# Mutations in a minibinder against an integron gene cassette protein

The target was an integron gene cassette protein.

Target sequence: MQADDQVGDGVSAELAAFLRDAGGGRLVKIAPSVCSACDGRVFFVLVDDIEGGAERECSACGSRAFIADSEEFWEDADPRAAGCPCGSEEFEAAIAFSLADDGSVRWVTVGLRCRQDGVLGVYADWKIDYSPTDHLLSMV

Starting binder: PFRLLFRKDVEVDGNLYTIYIYEDEDGNPEIEVYDEDGNRVEIYPEELAEYYDAYLDFYLRRR

Predicted starting complex, target first:
């Protein structure tokens, strides 16, 4: 009975479990990245792993979207392409939102699973220190 | 607390291992390897070092 965690449809079991473990027991909501234009689930991803922020590009159709509030500070970011040690740059993506007691988002974690060999990693994470935050939950 | 960065499940000669890589507060990677029974191992097959080296290169933002 695990009433505090929530995982959205379409996240692979491995990626969901990995993100739950990376959350360290905190309450999280985990949602898949799904391309809004073509329903693709495989992405190229740009991340700033120091300051935070991420932008995904659908590998099937090229549609781009910012993860959570990344657009707000992307001008100041130093983004780099996410890559797997195997050489692939194609990933399943899922976003974990760590929640405060009142349900507000306080931390964003970008989890990627390599499409080629299944390596799992946290590619970016960053703090949310403002309100309101409900709008972030759909920006995956 | 350490930040989990990486997980890979690897089979070497029929034995399953899980590699975890964590980042400490100074930015240094720390590796933990577990066998299929969940026990942490300190001496593991040389093939697993290959994954650590590849991840370290990736962690330094190489493609």
């Amino acid at each position: 009975m695990q009433a505090d965690d929530q995982v959205g449809d379409g996240v692979s079991a491995e990626l969901a479990a990995f993100l739950r473990d990376a959350g360290g027991g905190r309450l999280v909501k985990i949602a898949p990245s799904v391309c809004s234009a073509c329903d693709g689930r495989v992405f190229f991803v740009l991340v700033d792993d120091i300051e935070g922020g991420a932008e995904r590009e659908c590998s099937a159709c090229g549609s781009r979207a910012f993860i959570a509030d990344s657009e707000e500070f992307w001008e100041d970011a130093d983004p780099r392409a996410a890559g797997c040690p195997c050489g692939s740059e194609e990933f399943e993506a899922a976003i974990a939102f760590s929640l405060a007691d009142d349900g507000s988002v306080r931390w964003v974690t970008v989890g990627l699973r390599c499409r080629q060999d299944g390596v799992l990693g946290v590619y970016a994470d960053w703090k949310i220190d403002y309100s309101p935050t409900d709008h972030l939950l759909s920006m995956v | 607390p350490f930040r989990l960065l990486f997980r890979k499940d690897v089979e070497v000669d029929g034995n399953l291992y899980t590699i975890y890589i964590y980042e400490d507060e100074d930015g240094n990677p720390e590796i933990e390897v577990y066998d299929e029974d969940g026990n942490r191992v300190e001496i593991y097959p040389e093939e697993l070092a290959e994954y650590y080296d590849a991840y370290l290169d990736f962690y330094l933002r190489r493609r």

All structures and effects reported here were computed with a structural model, and remain plausible but untested predictions.

## Round 1: L4V+L5Y+A54L

L4V+L5Y+A54L was predicted to diminish binding relative to the start. In the binder's first strand, Leu4 had packed against target Phe18, Asp21 and Ala22, and Leu5 had hydrogen-bonded backbone to backbone with target Val122. The binder's helical Ala54 had grazed target Pro85. The variant could not be placed reliably, leaving the cause unresolved.

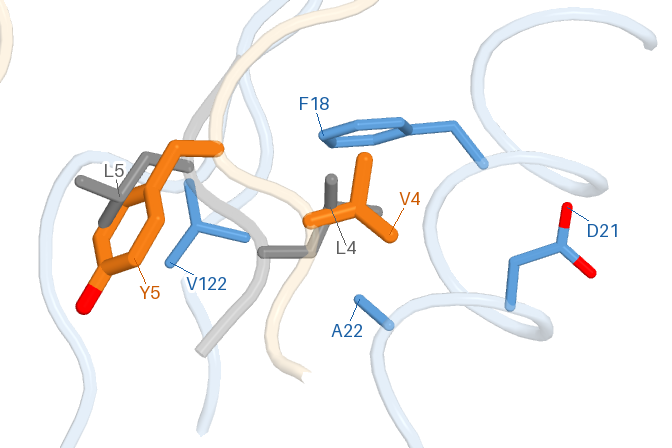
L4V+L5Y near target Phe18, Asp21, Ala22 and Val122, with old side chains gray, new ones orange and target residues blue. In every panel, a dashed line is a polar contact in that particular model; the discussion ignores those that don't recur across predictions.

## Round 2: L5Y+F6Y

Predicted binding also diminished with L5Y+F6Y. Binder Phe6 had rested on nonpolar target Pro85 and Val119. With no dependable model of the new complex, the effects of the two tyrosines could not be separated.

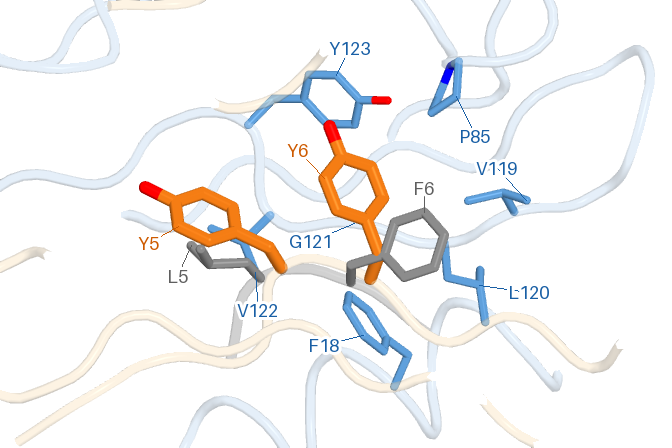
L5Y+F6Y beside target Pro85, Val119, Val122 and Tyr123.

## Round 3: F2G+L5M

F2G+L5M was predicted to boost binding greatly and became the running best. Binder position 2, in a loop, made no lasting target contact before or after. Met5 kept the backbone bond to target Val122 and added packing against it, suggesting that its flexible, unbranched side chain fitted better than leucine. Elsewhere, binder Tyr55 gained packing against target Pro85, and binder Arg61 no longer lay near the like charge of target Arg80. Neither mutation was tested alone.

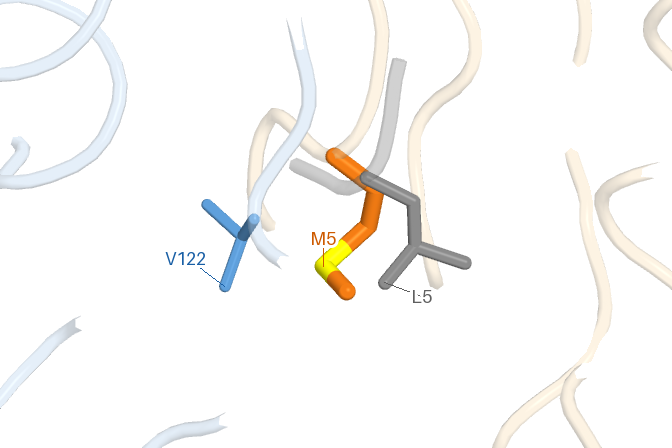
L5M next to target Val122.

## Round 4: L4F+Y55W

L4F+Y55W sharply diminished predicted binding. Binder Leu4 had lain against the target helix bearing Phe18, and the binder's helical Tyr55 against target Pro85 and Val119. Both replacements added bulk, but no trustworthy pose emerged to show whether crowding was responsible.

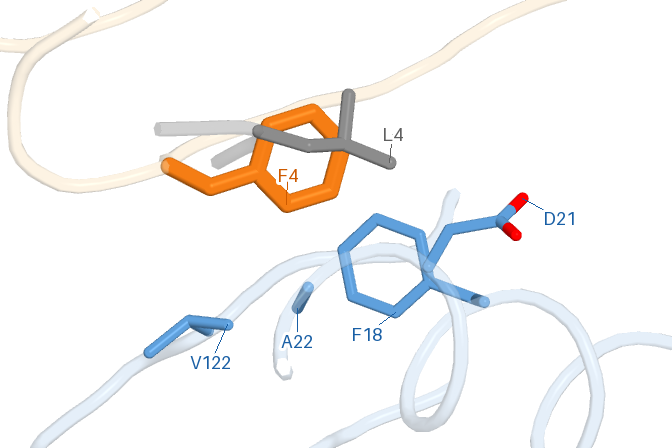
L4F among target Phe18, Asp21, Ala22 and Val122.

## Round 5: K8R+R62I

Binding was predicted to diminish with K8R+R62I. Binder Arg8 retained lysine's contacts with target Asp117 and Val119 and added a salt bridge to Asp117. In the binder helix, Ile62 still packed against target Tyr123 but lost arginine's hydrogen bonds to the backbone of target Val122 and Tyr123. That loss, with no new contact at position 62, may have outweighed the salt bridge.

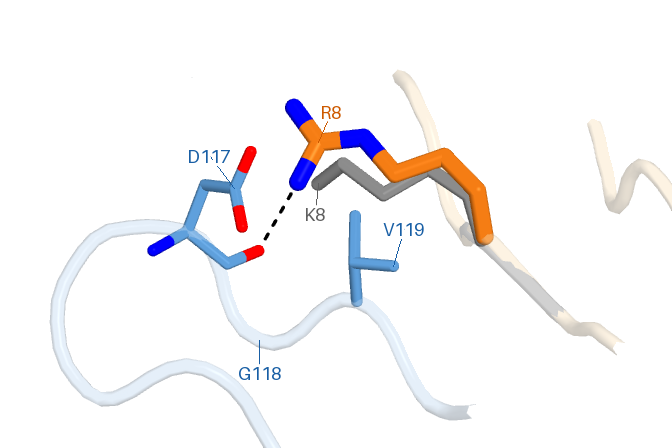
K8R beside target Asp117, Gly118 and Val119.

## Round 6: M5H+R62V

M5H+R62V was expected to diminish binding greatly. The binder's more polar His5 kept the backbone bond to target Val122 but lost the packing. Binder Val62 gave up arginine's contacts with target Val122 and Tyr123, making only a backbone hydrogen bond to target Arg80. Reduced coverage of these neighboring target strand residues plausibly explained the decline.

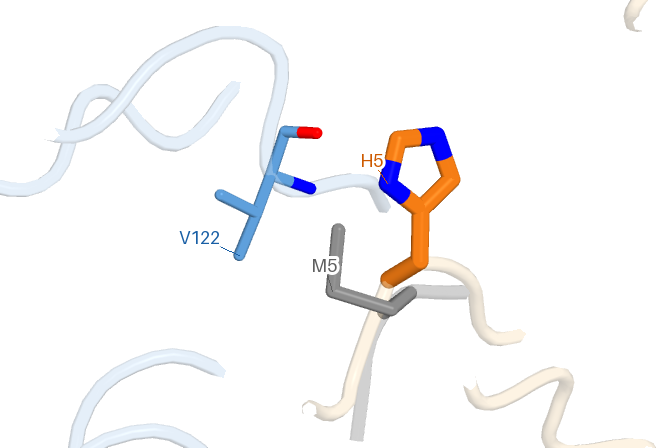
M5H next to target Val122.

## Round 7: R3Q+Y55P

With R3Q+Y55P, modelled binding diminished steeply. Neutral glutamine could not reproduce the salt bridge from binder Arg3 to target Asp125. Proline removed the Tyr55 ring and, lacking a backbone hydrogen-bond donor, may have distorted the binder helix. The variant's position was too uncertain to check either explanation.

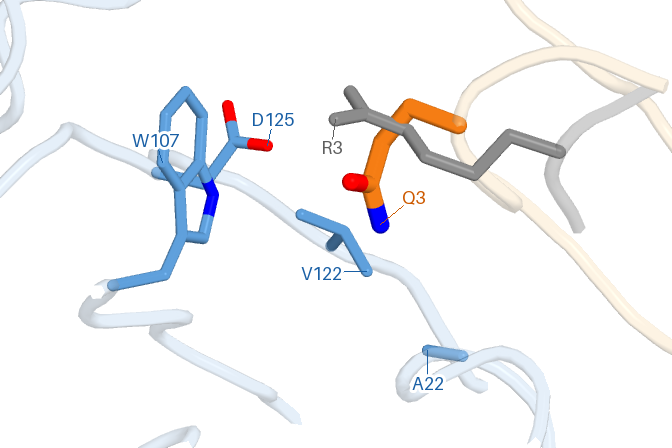
R3Q near target Trp107, Val122 and Asp125.

## Round 8: L4A+R7Y

L4A+R7Y was predicted to diminish binding severely. Binder Arg7 had packed against target Phe18 and Leu120 and paired with the Leu120 backbone, while binder Leu4 also met Phe18. Alanine was perhaps too short to fill leucine's place, although no reliable complex was obtained and Tyr7 may have contributed.

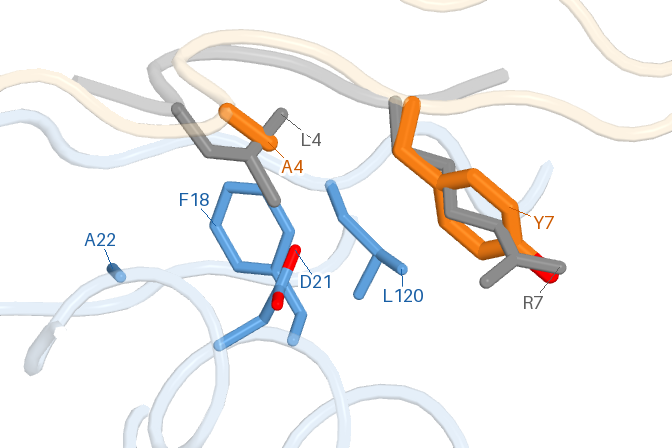
L4A+R7Y with target Phe18, Asp21, Ala22 and Leu120.

## Round 9: L4F+M5G

Computed binding diminished greatly after L4F+M5G. Glycine removed the binder side chain that had covered target Val122 and may have loosened the strand. As in round 4, a variant carrying Phe4 could not be positioned with confidence, hinting that leucine better suited the target helix.

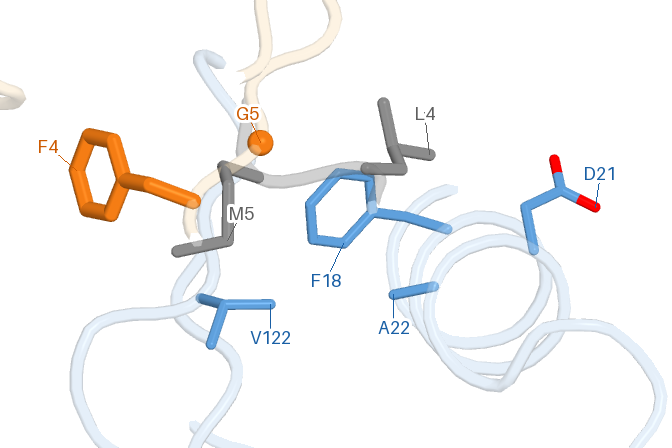
L4F+M5G laid onto the earlier design's pose, near target Phe18, Asp21, Ala22 and Val122.

## Round 10: R7M+K8Y+Y55M

R7M+K8Y+Y55M diminished predicted binding. Binder Met7 preserved arginine's contacts. Tyr8 still lay against target Asp117 and Val119 but lost the hydrogen bond to the Asp117 backbone, and binder Met55 only brushed target Pro85, where tyrosine had covered both Pro85 and Val119. Either loss could have mattered.

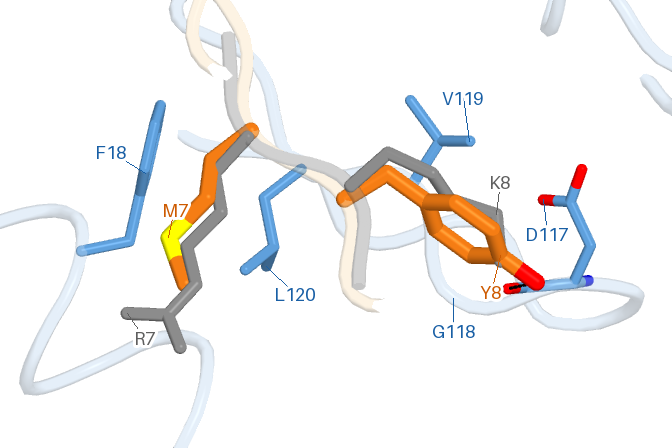
R7M+K8Y beside target Phe18, Asp117, Val119 and Leu120.

## Round 11: R7Q+Y20R

R7Q+Y20R was predicted to boost binding and joined F2G+L5M in the running best. Binder Gln7 maintained the packing against target Phe18 and Leu120 and the backbone bond to Leu120, so those contacts needed no positive charge. On the binder's second strand, Tyr20 had made no persistent target contact, whereas Arg20 formed a salt bridge with target Asp21. This charge pair was a likely, though not isolated, source of the gain.

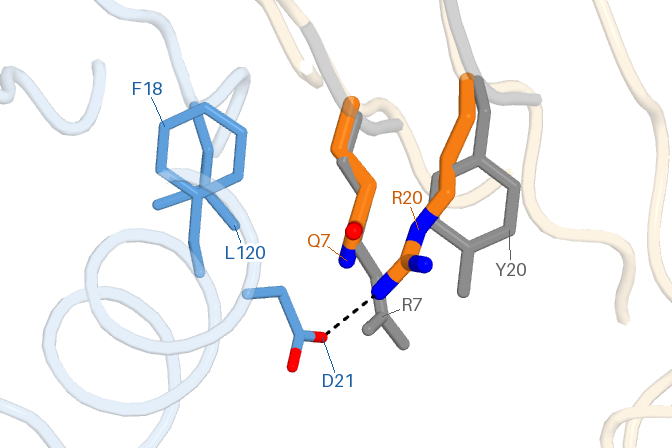
R7Q+Y20R with target Phe18, Asp21 and Leu120.

## Round 12: M5L+D26Y

Expected binding diminished with M5L+D26Y. Restoring binder Leu5 kept the backbone bond to target Val122 but removed the packing, while binder loop position 26 made no stable target contact with either residue. This mirrored round 3 and strengthened the case for methionine.

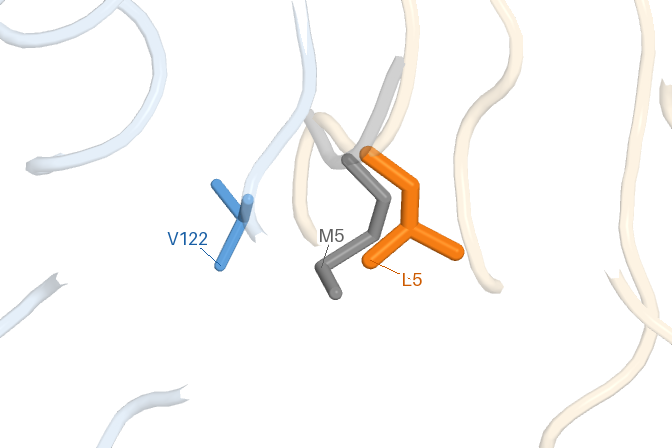
M5L next to target Val122.

## Round 13: F6K+Q7F+Y55E

F6K+Q7F+Y55E was predicted to diminish binding greatly. In the running best, Phe6 lay against target Gly121 and Tyr123, and Tyr55 covered target Pro85 and Val119 while hydrogen-bonding to target Asp117. Charged replacements probably suited these largely nonpolar surfaces poorly. However, the variant had no credible pose, and Phe7 might also have disturbed the contacts with target Phe18 and Leu120.

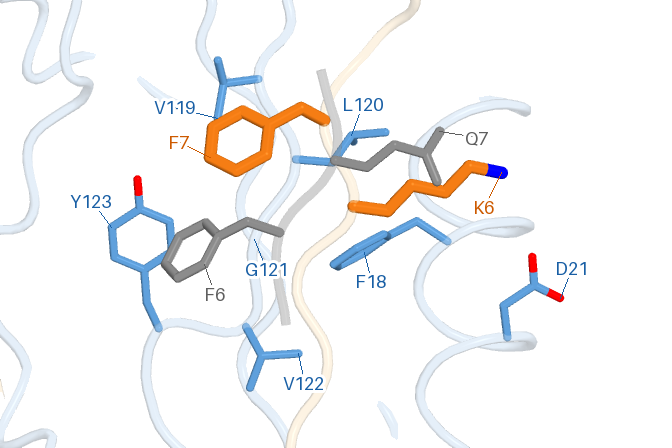
F6K+Q7F laid onto the earlier design's pose, near target Phe18, Leu120, Gly121 and Tyr123.

## Round 14: Y55E+R63N

Y55E+R63N diminished modelled binding. Binder Glu55 merely skimmed target Pro85, losing tyrosine's packing and hydrogen bond, and its charge may have been unfavorable near target Asp117. Binder position 63 remained marginal to the interface. Elsewhere, binder Arg3 gained a hydrogen bond to target Thr109, and binder Lys8 lost its packing against Asp117.

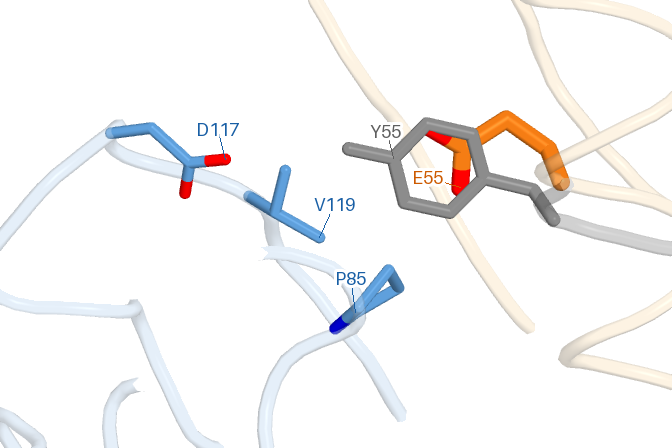
Y55E near target Pro85, Asp117 and Val119.

## Round 15: Y44V+Y55L+R62F

Y44V+Y55L+R62F boosted predicted binding and became the running best. Binder Arg62, by then salt-bridged to target Asp49, gave way to a phenylalanine that packed against target Val47, Asp49 and Tyr123 and made a backbone hydrogen bond to target Arg80. Binder Leu55 touched target Pro85 and Val119 only lightly, and binder position 44 stayed out of steady contact. Binder Lys8 exchanged packing against target Asp117 for a salt bridge. The broad Phe62 ring may have more than offset the lost Tyr55 contacts, though the mutations were not separated.

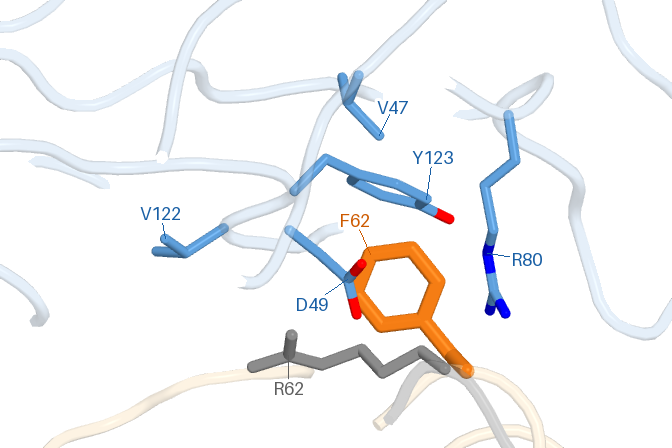
R62F among target Val47, Asp49, Arg80 and Tyr123.

## Round 16: F6Y+K8M+I21L

F6Y+K8M+I21L left predicted binding essentially unchanged and was not carried forward. Binder Tyr6 packed as phenylalanine had, and Leu21, like isoleucine, made no sustained target contact. Binder Met8 kept contact with target Val119 but lost the salt bridge to target Asp117. Binder Phe58 also lost packing against target Tyr123, as did Phe62 against target Val47 and Asp49. The contacts did not explain why these losses were tolerated.

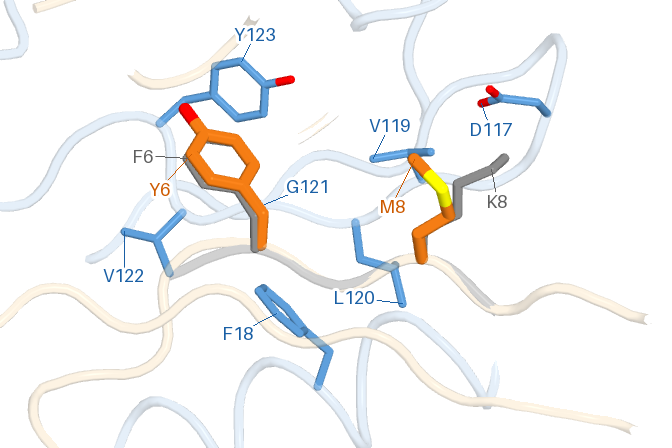
F6Y+K8M beside target Asp117, Val119, Gly121 and Tyr123.

## Final design: F2G+L5M+R7Q+Y20R+Y44V+Y55L+R62F

The best design came from round 15. Together, its mutations were predicted to boost binding greatly over the start, and its interface was modelled with confidence.

Final binder: PGRLMFQKDVEVDGNLYTIRIYEDEDGNPEIEVYDEDGNRVEIVPEELAEYYDALLDFYLRFR

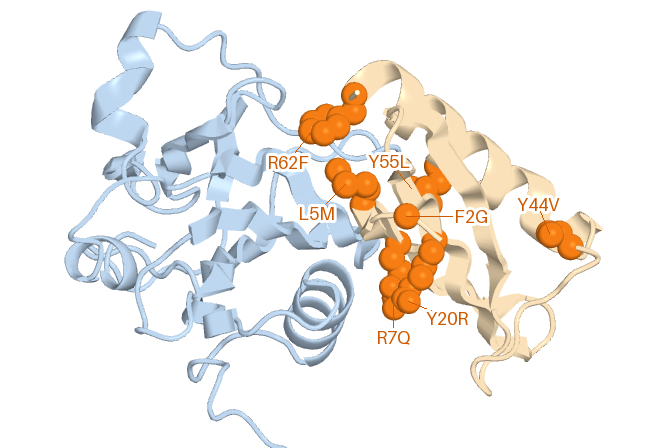
The whole final complex, with the target pale blue, the binder pale orange and side chains differing from the start as orange spheres.

## What the target wanted from a binder

The predictions favored a binder strand paired through the backbone at positions 5 and 7 with target Val122 and Leu120. Along it, they favored medium-sized, nonpolar Leu4 against the target helix, flexible Met5 over Val122 and an aromatic ring at position 6. Arginine, methionine and glutamine all supplied the packing at position 7. Positive binder residues Arg3, Lys8 and Arg20 met target Asp125, Asp117 and Asp21, respectively, although the Lys8 bridge appeared dispensable. On the binder helix, aromatic Phe58 covered target Gly83 to Pro85 and Tyr123, and Phe62 extended the packing to target Val47 and Asp49.

The predictions disfavored variants with smaller or bulkier residues at binder position 4, replacements for Met5, lysine at 6, aromatics at 7, proline, glutamate or tryptophan at 55, and isoleucine or valine at 62. Because every mutation came with others, these preferences remained inferences.